# Mutating a nanobody against RuvC

The target, the crossover junction endodeoxyribonuclease RuvC of Legionella pneumophila: MTIILGIDPGSRVTGYGLIKESDRKIAYIDSGCIRTSNDVELSHKLLQIYDGICELMDHYSPTEVAIEQIFMHNNPNSALKLGHARGVAMVAAASHRAKICEYSAREIKQSVVGYGAAEKDQVSHMVVELLQLNRAPQKDAADALAIAICHSHMRNGLSKLIGSRGTKRRRMRL

The starting nanobody: DVQLQASGGGSVQAGGSLRLSCVASQNISSFNLLGWYRQVPGSQRERVALIFGELIQYAGSVEGRFTISRDNAKNSIYLQMNNLKPEDSAVYYCRAFYRRFYWGQGTQVTVSS

Computed backbone of the complex, before any changes:
Amino acid sequence: MTIILGIDPGSRVTGYGLIKESDRKIAYIDSGCIRTSNDVELSHKLLQIYDGICELMDHYSPTEVAIEQIFMHNNPNSALKLGHARGVAMVAAASHRAKICEYSAREIKQSVVGYGAAEKDQVSHMVVELLQLNRAPQKDAADALAIAICHSHMRNGLSKLIGSRGTKRRRMRL
Amino acid sequence: DVQLQASGGGSVQAGGSLRLSCVASQNISSFNLLGWYRQVPGSQRERVALIFGELIQYAGSVEGRFTISRDNAKNSIYLQMNNLKPEDSAVYYCRAFYRRFYWGQGTQVTVSS
């Protein structure tokens, strides 16, 4: 049995999703968002993210953490803020000795929906189906659950079984 | 728009077998998810069987007795139901995902003691 924490980093809203994997079956544990205060400096927003992830690590004791890779864009300020949030999330997970893996948006979509160009609504609907949820989670939480599902599928070699042949990438960052 | 037509329901005594069929209005070879669900009046629909890519999963209550399959040449999804029990009585629905989810119309399965 393995508890996997998926993290969708964001400077204002960071999504999280927790799943349990046992005998190649996945089950929902929890999901939600860490929201940062609007009226504080970046350093305090980052502290809020760090503390929130540490609380999740303390409460659920995930041994594996999956995080979405940053997509580089023409807007360097947005990329830097996302990089800060992502770095803090990684430090929080590493401080609890979790294994950290990274996945691209394309890998996540391929693993969860079956093709890499899937739309966000398709991802959310497939998360609901695969985890047998009664209702769709909040959008960032659904994205974080998708990241966790992707990790479970990649960890078990299921990505070849679910869709077209995508890039096999597993990254461990410390 | 994908249309799904389920058939093959009926009445059978406990221990018997039925085979449900679901025909899609278009080629299903590119469909990533195919499934069978069932509903007893007054309850939520529950997933009975799922194909997602090459992954196949069953509800614990039917594992070992039911088999889901697909025939891409016939655009069809099947549910072979063996050793049927009265608690398997329900309306059965097929479901597919192709860019969005689609439901078939239900087919009634009734298992008598």

The site is mostly helical, with target residues V112, V113, M126 and L130 offering nonpolar surface and E129 and K25 offering charge. Numbering runs sequentially along each chain, not by an antibody scheme. All structures and effects on binding here are computed, not measured. Each step mutates the baseline, the best design so far.

## Step 1: F52W

Does F52W favour binding or disfavour it? The prediction favours it. In CDR2, phenylalanine packs against the target's V112, V113, M126, L130 and H153. Tryptophan keeps L130 and H153, reaches I149 and hydrogen-bonds to the V112 backbone. Its larger ring and NH donor probably outweigh the loss of binder R47's salt bridge to target E129. W52 joins the baseline.

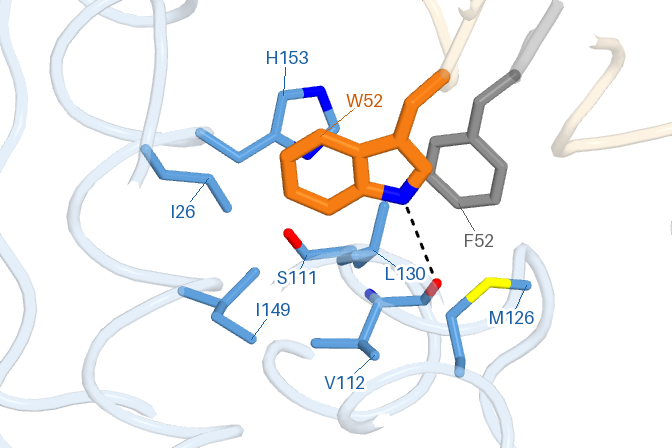
F52W near V112, L130, I149 and H153, with the old side chain gray, the new one orange and target residues blue. In every panel, a dashed line is a polar contact in that particular model; only those that persist from model to model count as bonds in the text.

## Step 2: F101H

Suppose F101H were introduced: what would happen to binding? It would probably weaken greatly. In CDR3, F101 lies against the target's H125, M126 and E129, and with histidine no reliable complex emerges. The smaller, more polar ring may cover this surface poorly.

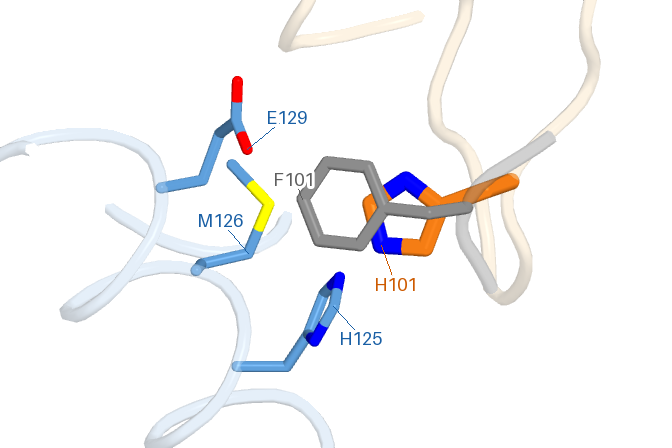
F101H beside target H125, M126 and E129.

## Step 3: Q57Y and Y58D

Where does the Q57Y, Y58D variant land relative to the baseline? Far below it, in predicted binding. In CDR2, Q57 rests on target K25, which Y58 only grazes. Although aspartate could in principle pair with that lysine, the variant cannot be placed confidently, and either mutation could be responsible.

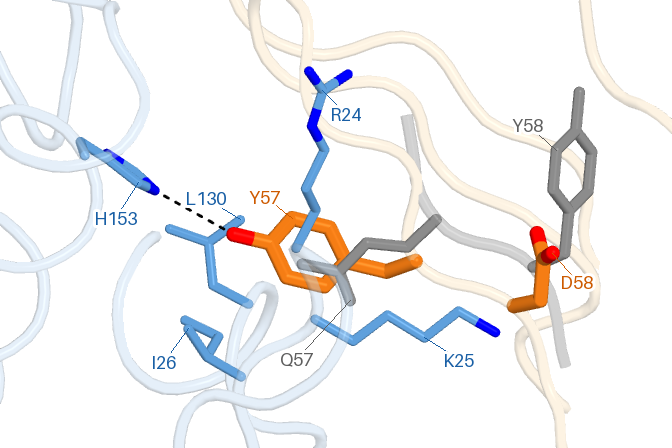
Q57Y and Y58D near target R24, K25 and I26.

## Step 4: Q57D and F101Y

What is the net effect of Q57D with F101Y? A large predicted loss in binding. The first brings a negative charge near target K25; the second adds a hydroxyl to the ring lying on target H125, M126 and E129. The resulting pose is too uncertain to separate their effects.

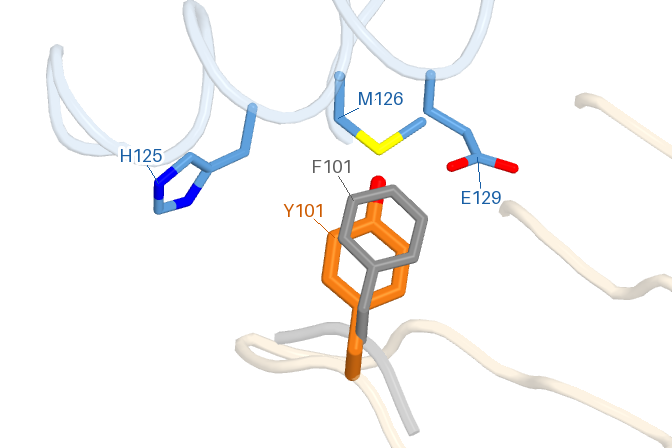
F101Y with target H125, M126 and E129.

## Step 5: F97H and F101G

Claim: the F97H, F101G variant and the baseline bind about equally. True or false? False; the variant is predicted to bind far worse, with no dependable pose. Both CDR3 phenylalanines touch target M126, and F97 also meets V113 and Q122. Making one ring polar and removing the other plausibly strips away too much nonpolar cover.

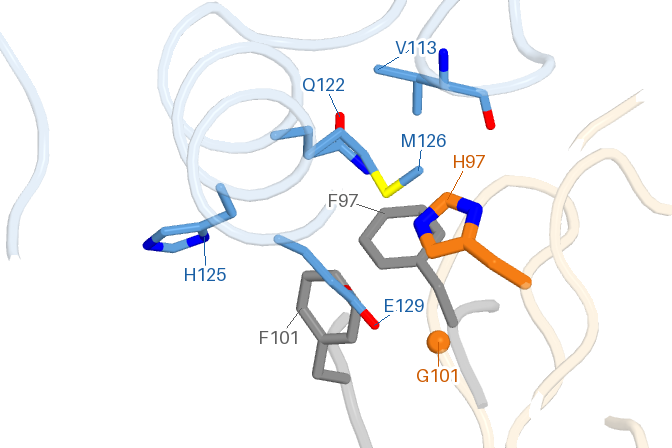
F97H and F101G around target V113, Q122, H125, M126 and E129.

## Step 6: R95S and F97W

Do R95S and F97W favour binding or disfavour it? The prediction strongly disfavours it and yields no trustworthy complex. Serine cannot reproduce the salt bridge from CDR3's R95 to target E129, and tryptophan may crowd the space by target V113 and M126. Either could explain the drop.

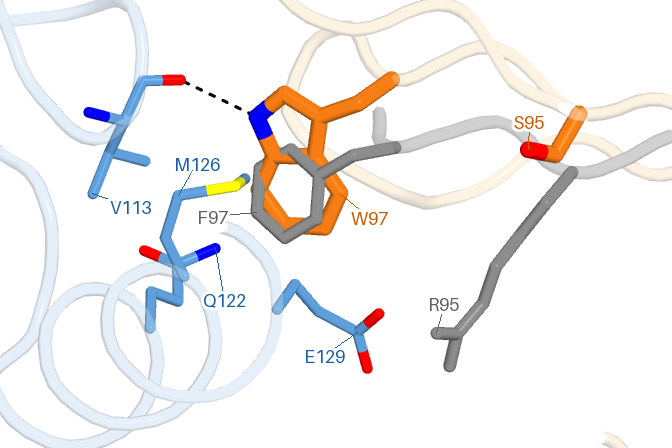
R95S and F97W near target V113, M126 and E129.

## Step 7: N32F

Suppose the binder carried N32F: how would its binding respond? It would likely improve. In CDR1, asparagine hydrogen-bonds to the backbone of target V112 and V113. Phenylalanine gives up those bonds but spreads across S111 through G114, suggesting that broad packing is worth more here. Binder Q57 also gains a hydrogen bond to the target's R24 backbone. F32 is carried forward.

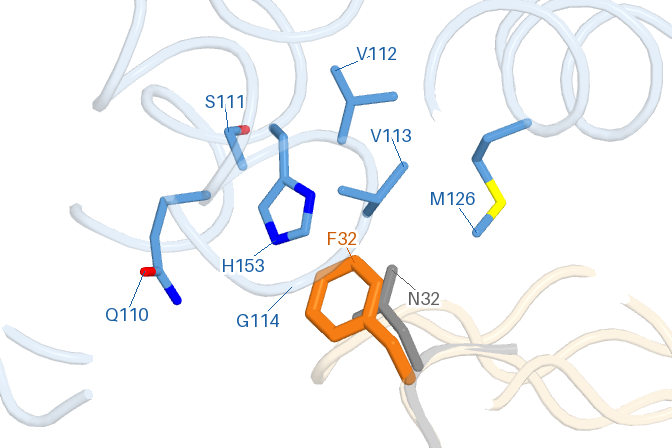
N32F along target S111, V112, V113 and G114.

## Step 8: F32G

Where does F32G land relative to the baseline? Below it, by prediction. Without a side chain, the position loses its packing along target S111 through G114 and only brushes V113 and M126. Binder R47 regains its salt bridge to target E129, evidently too little compensation.

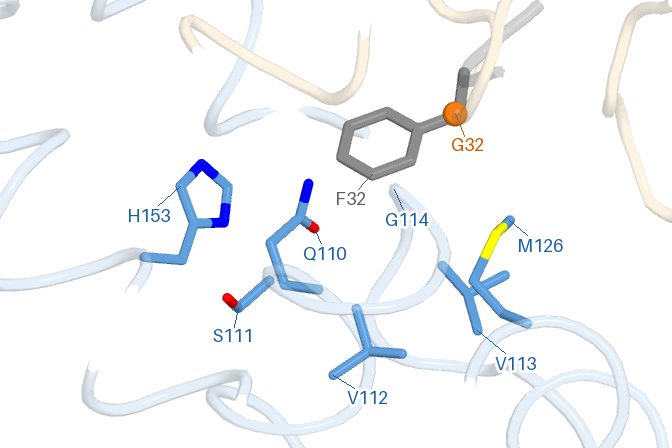
F32G beside target S111 through G114 and M126.

## Step 9: F32L and R99T

What is the net effect of F32L with R99T? A large loss in modelled binding. Leucine still meets target V113 and G114 but misses S111 and V112. In CDR3, threonine preserves R99's backbone hydrogen bond to target Q122 and adds packing on Y115. Reduced coverage at binder position 32 is a plausible cause, though R99T may contribute.

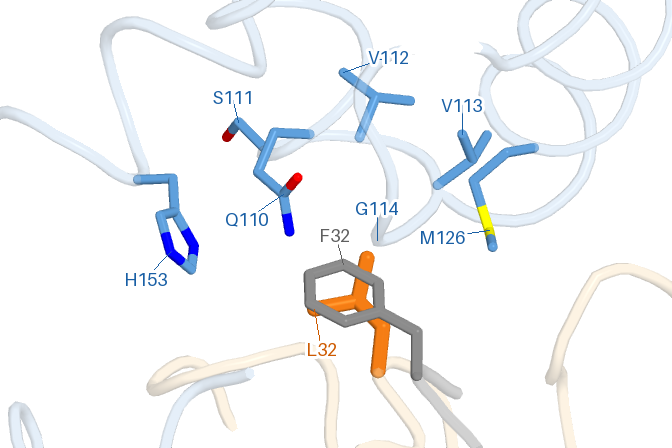
F32L against target S111, V112, V113 and G114.

## Step 10: F97L and F101Y

True or false: the F97L, F101Y variant binds about as well as the baseline. False; its expected binding is far worse. Leucine replaces the ring on target V113 and M126, while tyrosine adds polarity near H125 and E129. No convincing pose results. F101Y also appears in step 4, which makes it a suspect without isolating it.

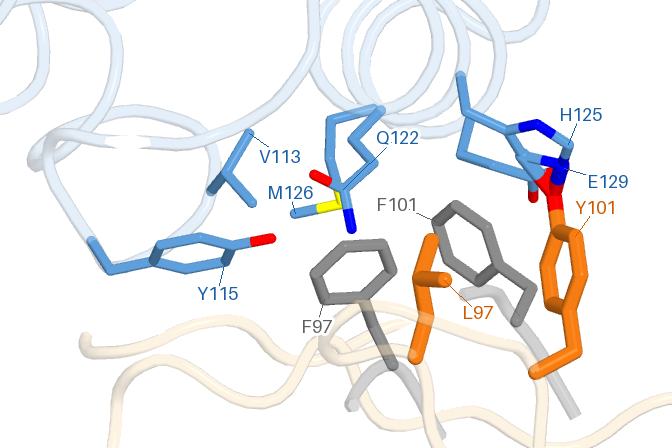
F97L and F101Y near target V113, H125, M126 and E129.

## Step 11: E54K and R99Y

Do E54K and R99Y help binding or hinder it? They are predicted to hinder it severely, leaving the binder's placement uncertain. CDR2's E54 only skims target H153 and K160, and R99 bonds to Q122 through its backbone. These contacts explain little, although a new lysine might repel K160.

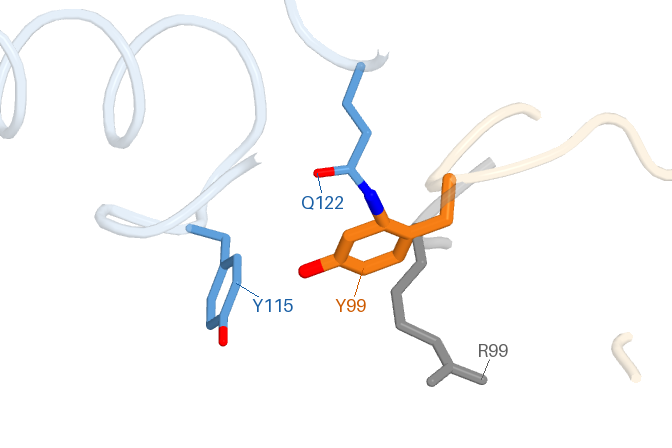
R99Y beside target Y115 and Q122.

## Step 12: L55H

Suppose L55H were introduced: what would become of binding? It would probably fall sharply. In CDR2, leucine packs against target H153 and N156, whereas the histidine variant has no reliable pose. A rigid ring may fit this spot badly.

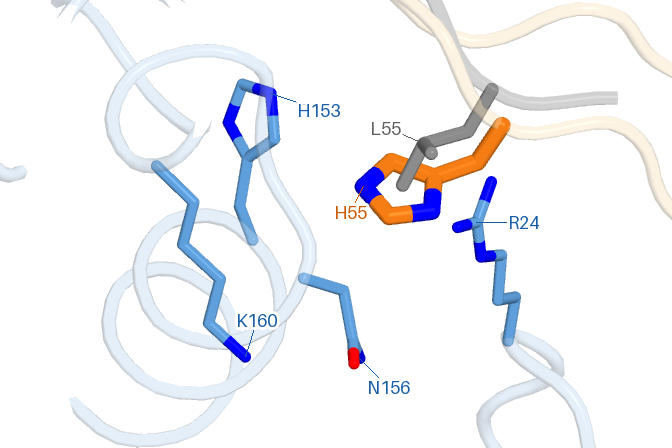
L55H near target H153, N156 and K160.

## Step 13: L33Y and E54V

Where does the L33Y, E54V variant stand against the baseline? Above it, in predicted binding. In CDR1, leucine touches target M126, while the longer tyrosine also covers E129 and L130. Valine removes the charge at binder position 54, whose backbone now hydrogen-bonds to target K160. Either or both may help, and both enter the baseline.

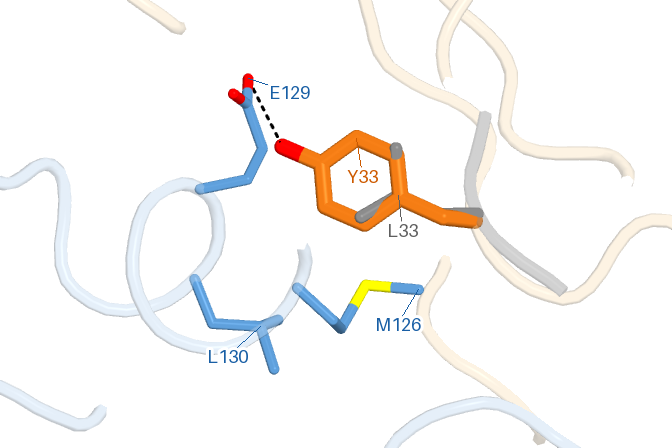
L33Y over target M126, E129 and L130.

## Step 14: F97I

What is the net effect of F97I? A predicted loss in binding. Isoleucine keeps target M126 but loses V113, and binder F101 also slips off M126, despite new contacts elsewhere. Being nonpolar seems insufficient here; the phenyl ring's shape probably matters.

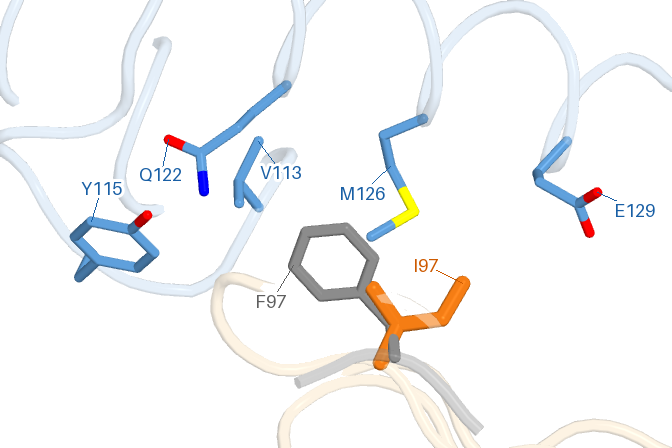
F97I near target V113 and M126.

## Step 15: L55S

Claim: the L55S variant and the baseline bind about equally. True or false? True, as modelled. Serine trades leucine's packing on target H153, N156 and K160 for a hydrogen bond to H153, apparently an even exchange. This suggests that histidine's trouble in step 12 is shape more than polarity. The baseline keeps L55.

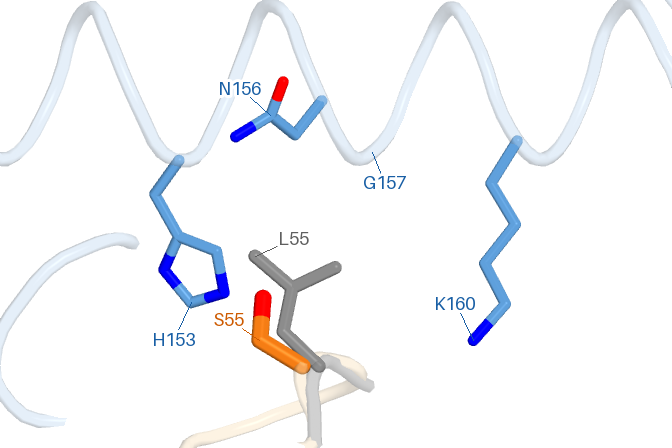
L55S beside target H153, N156 and K160.

## Step 16: F32Y and V54G

Do F32Y and V54G favour binding or disfavour it? They favour it, by prediction. Tyrosine retains the packing along target S111 through G114, leaves H153, and hydrogen-bonds to the backbone of Q110 and S111. Glycine loses the backbone bond to target K160, but binder G53 gains one to H153, perhaps because the loop is more flexible. The credit cannot be divided, and both mutations are kept.

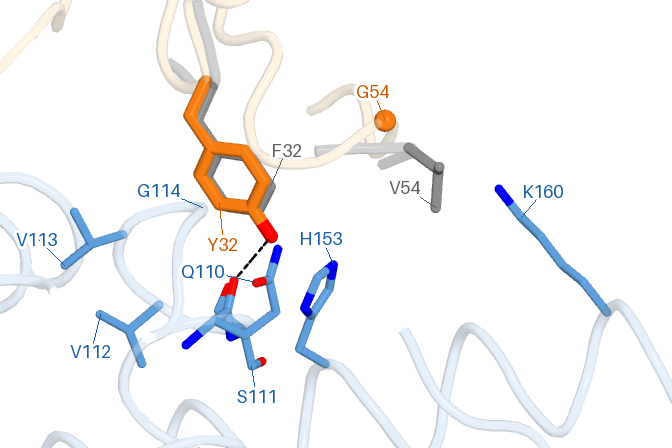
F32Y and V54G with target Q110 through G114, H153 and K160.

## The resulting design

The best design overall carries N32Y, L33Y, F52W and E54G. It has a confidently modelled interface and far better predicted binding than the start.

Its sequence: DVQLQASGGGSVQAGGSLRLSCVASQNISSFYYLGWYRQVPGSQRERVALIWGGLIQYAGSVEGRFTISRDNAKNSIYLQMNNLKPEDSAVYYCRAFYRRFYWGQGTQVTVSS

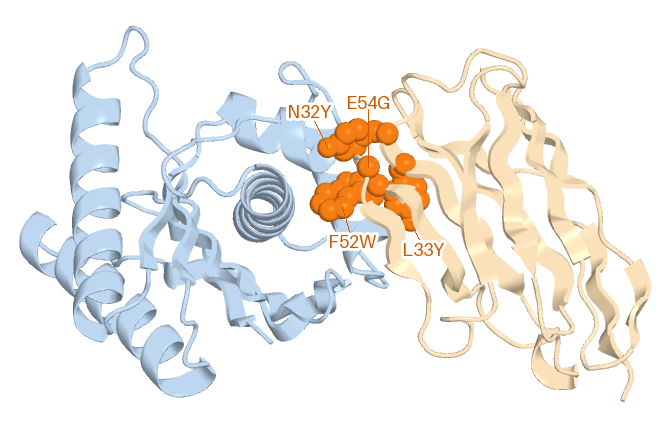
The final complex, with the target pale blue, the binder pale orange and side chains that differ from the start as orange spheres.

## What this target wants

The predictions favour aromatic side chains over the target's nonpolar surface, especially ones that can also bond to its backbone. Binder W52 does both around target V112, L130, I149 and H153, as does binder Y32 along Q110 through G114. Binder Y33, F97 and F101 surround target M126, and every variant replacing either phenylalanine fares worse.

Polar contacts complete the modelled interface: binder R95, Y37 and R47 engage target E129, and binder E63 pairs with target K25. Binder position 55 accepts leucine or serine, and glycine at 54 is compatible with the best result.

The predictions argue against glycine at binder position 32, isoleucine at 97, and histidine at 55 or 101. Changes at 57, 58, 95 and 99 fare badly only in pairs, so their individual effects remain open.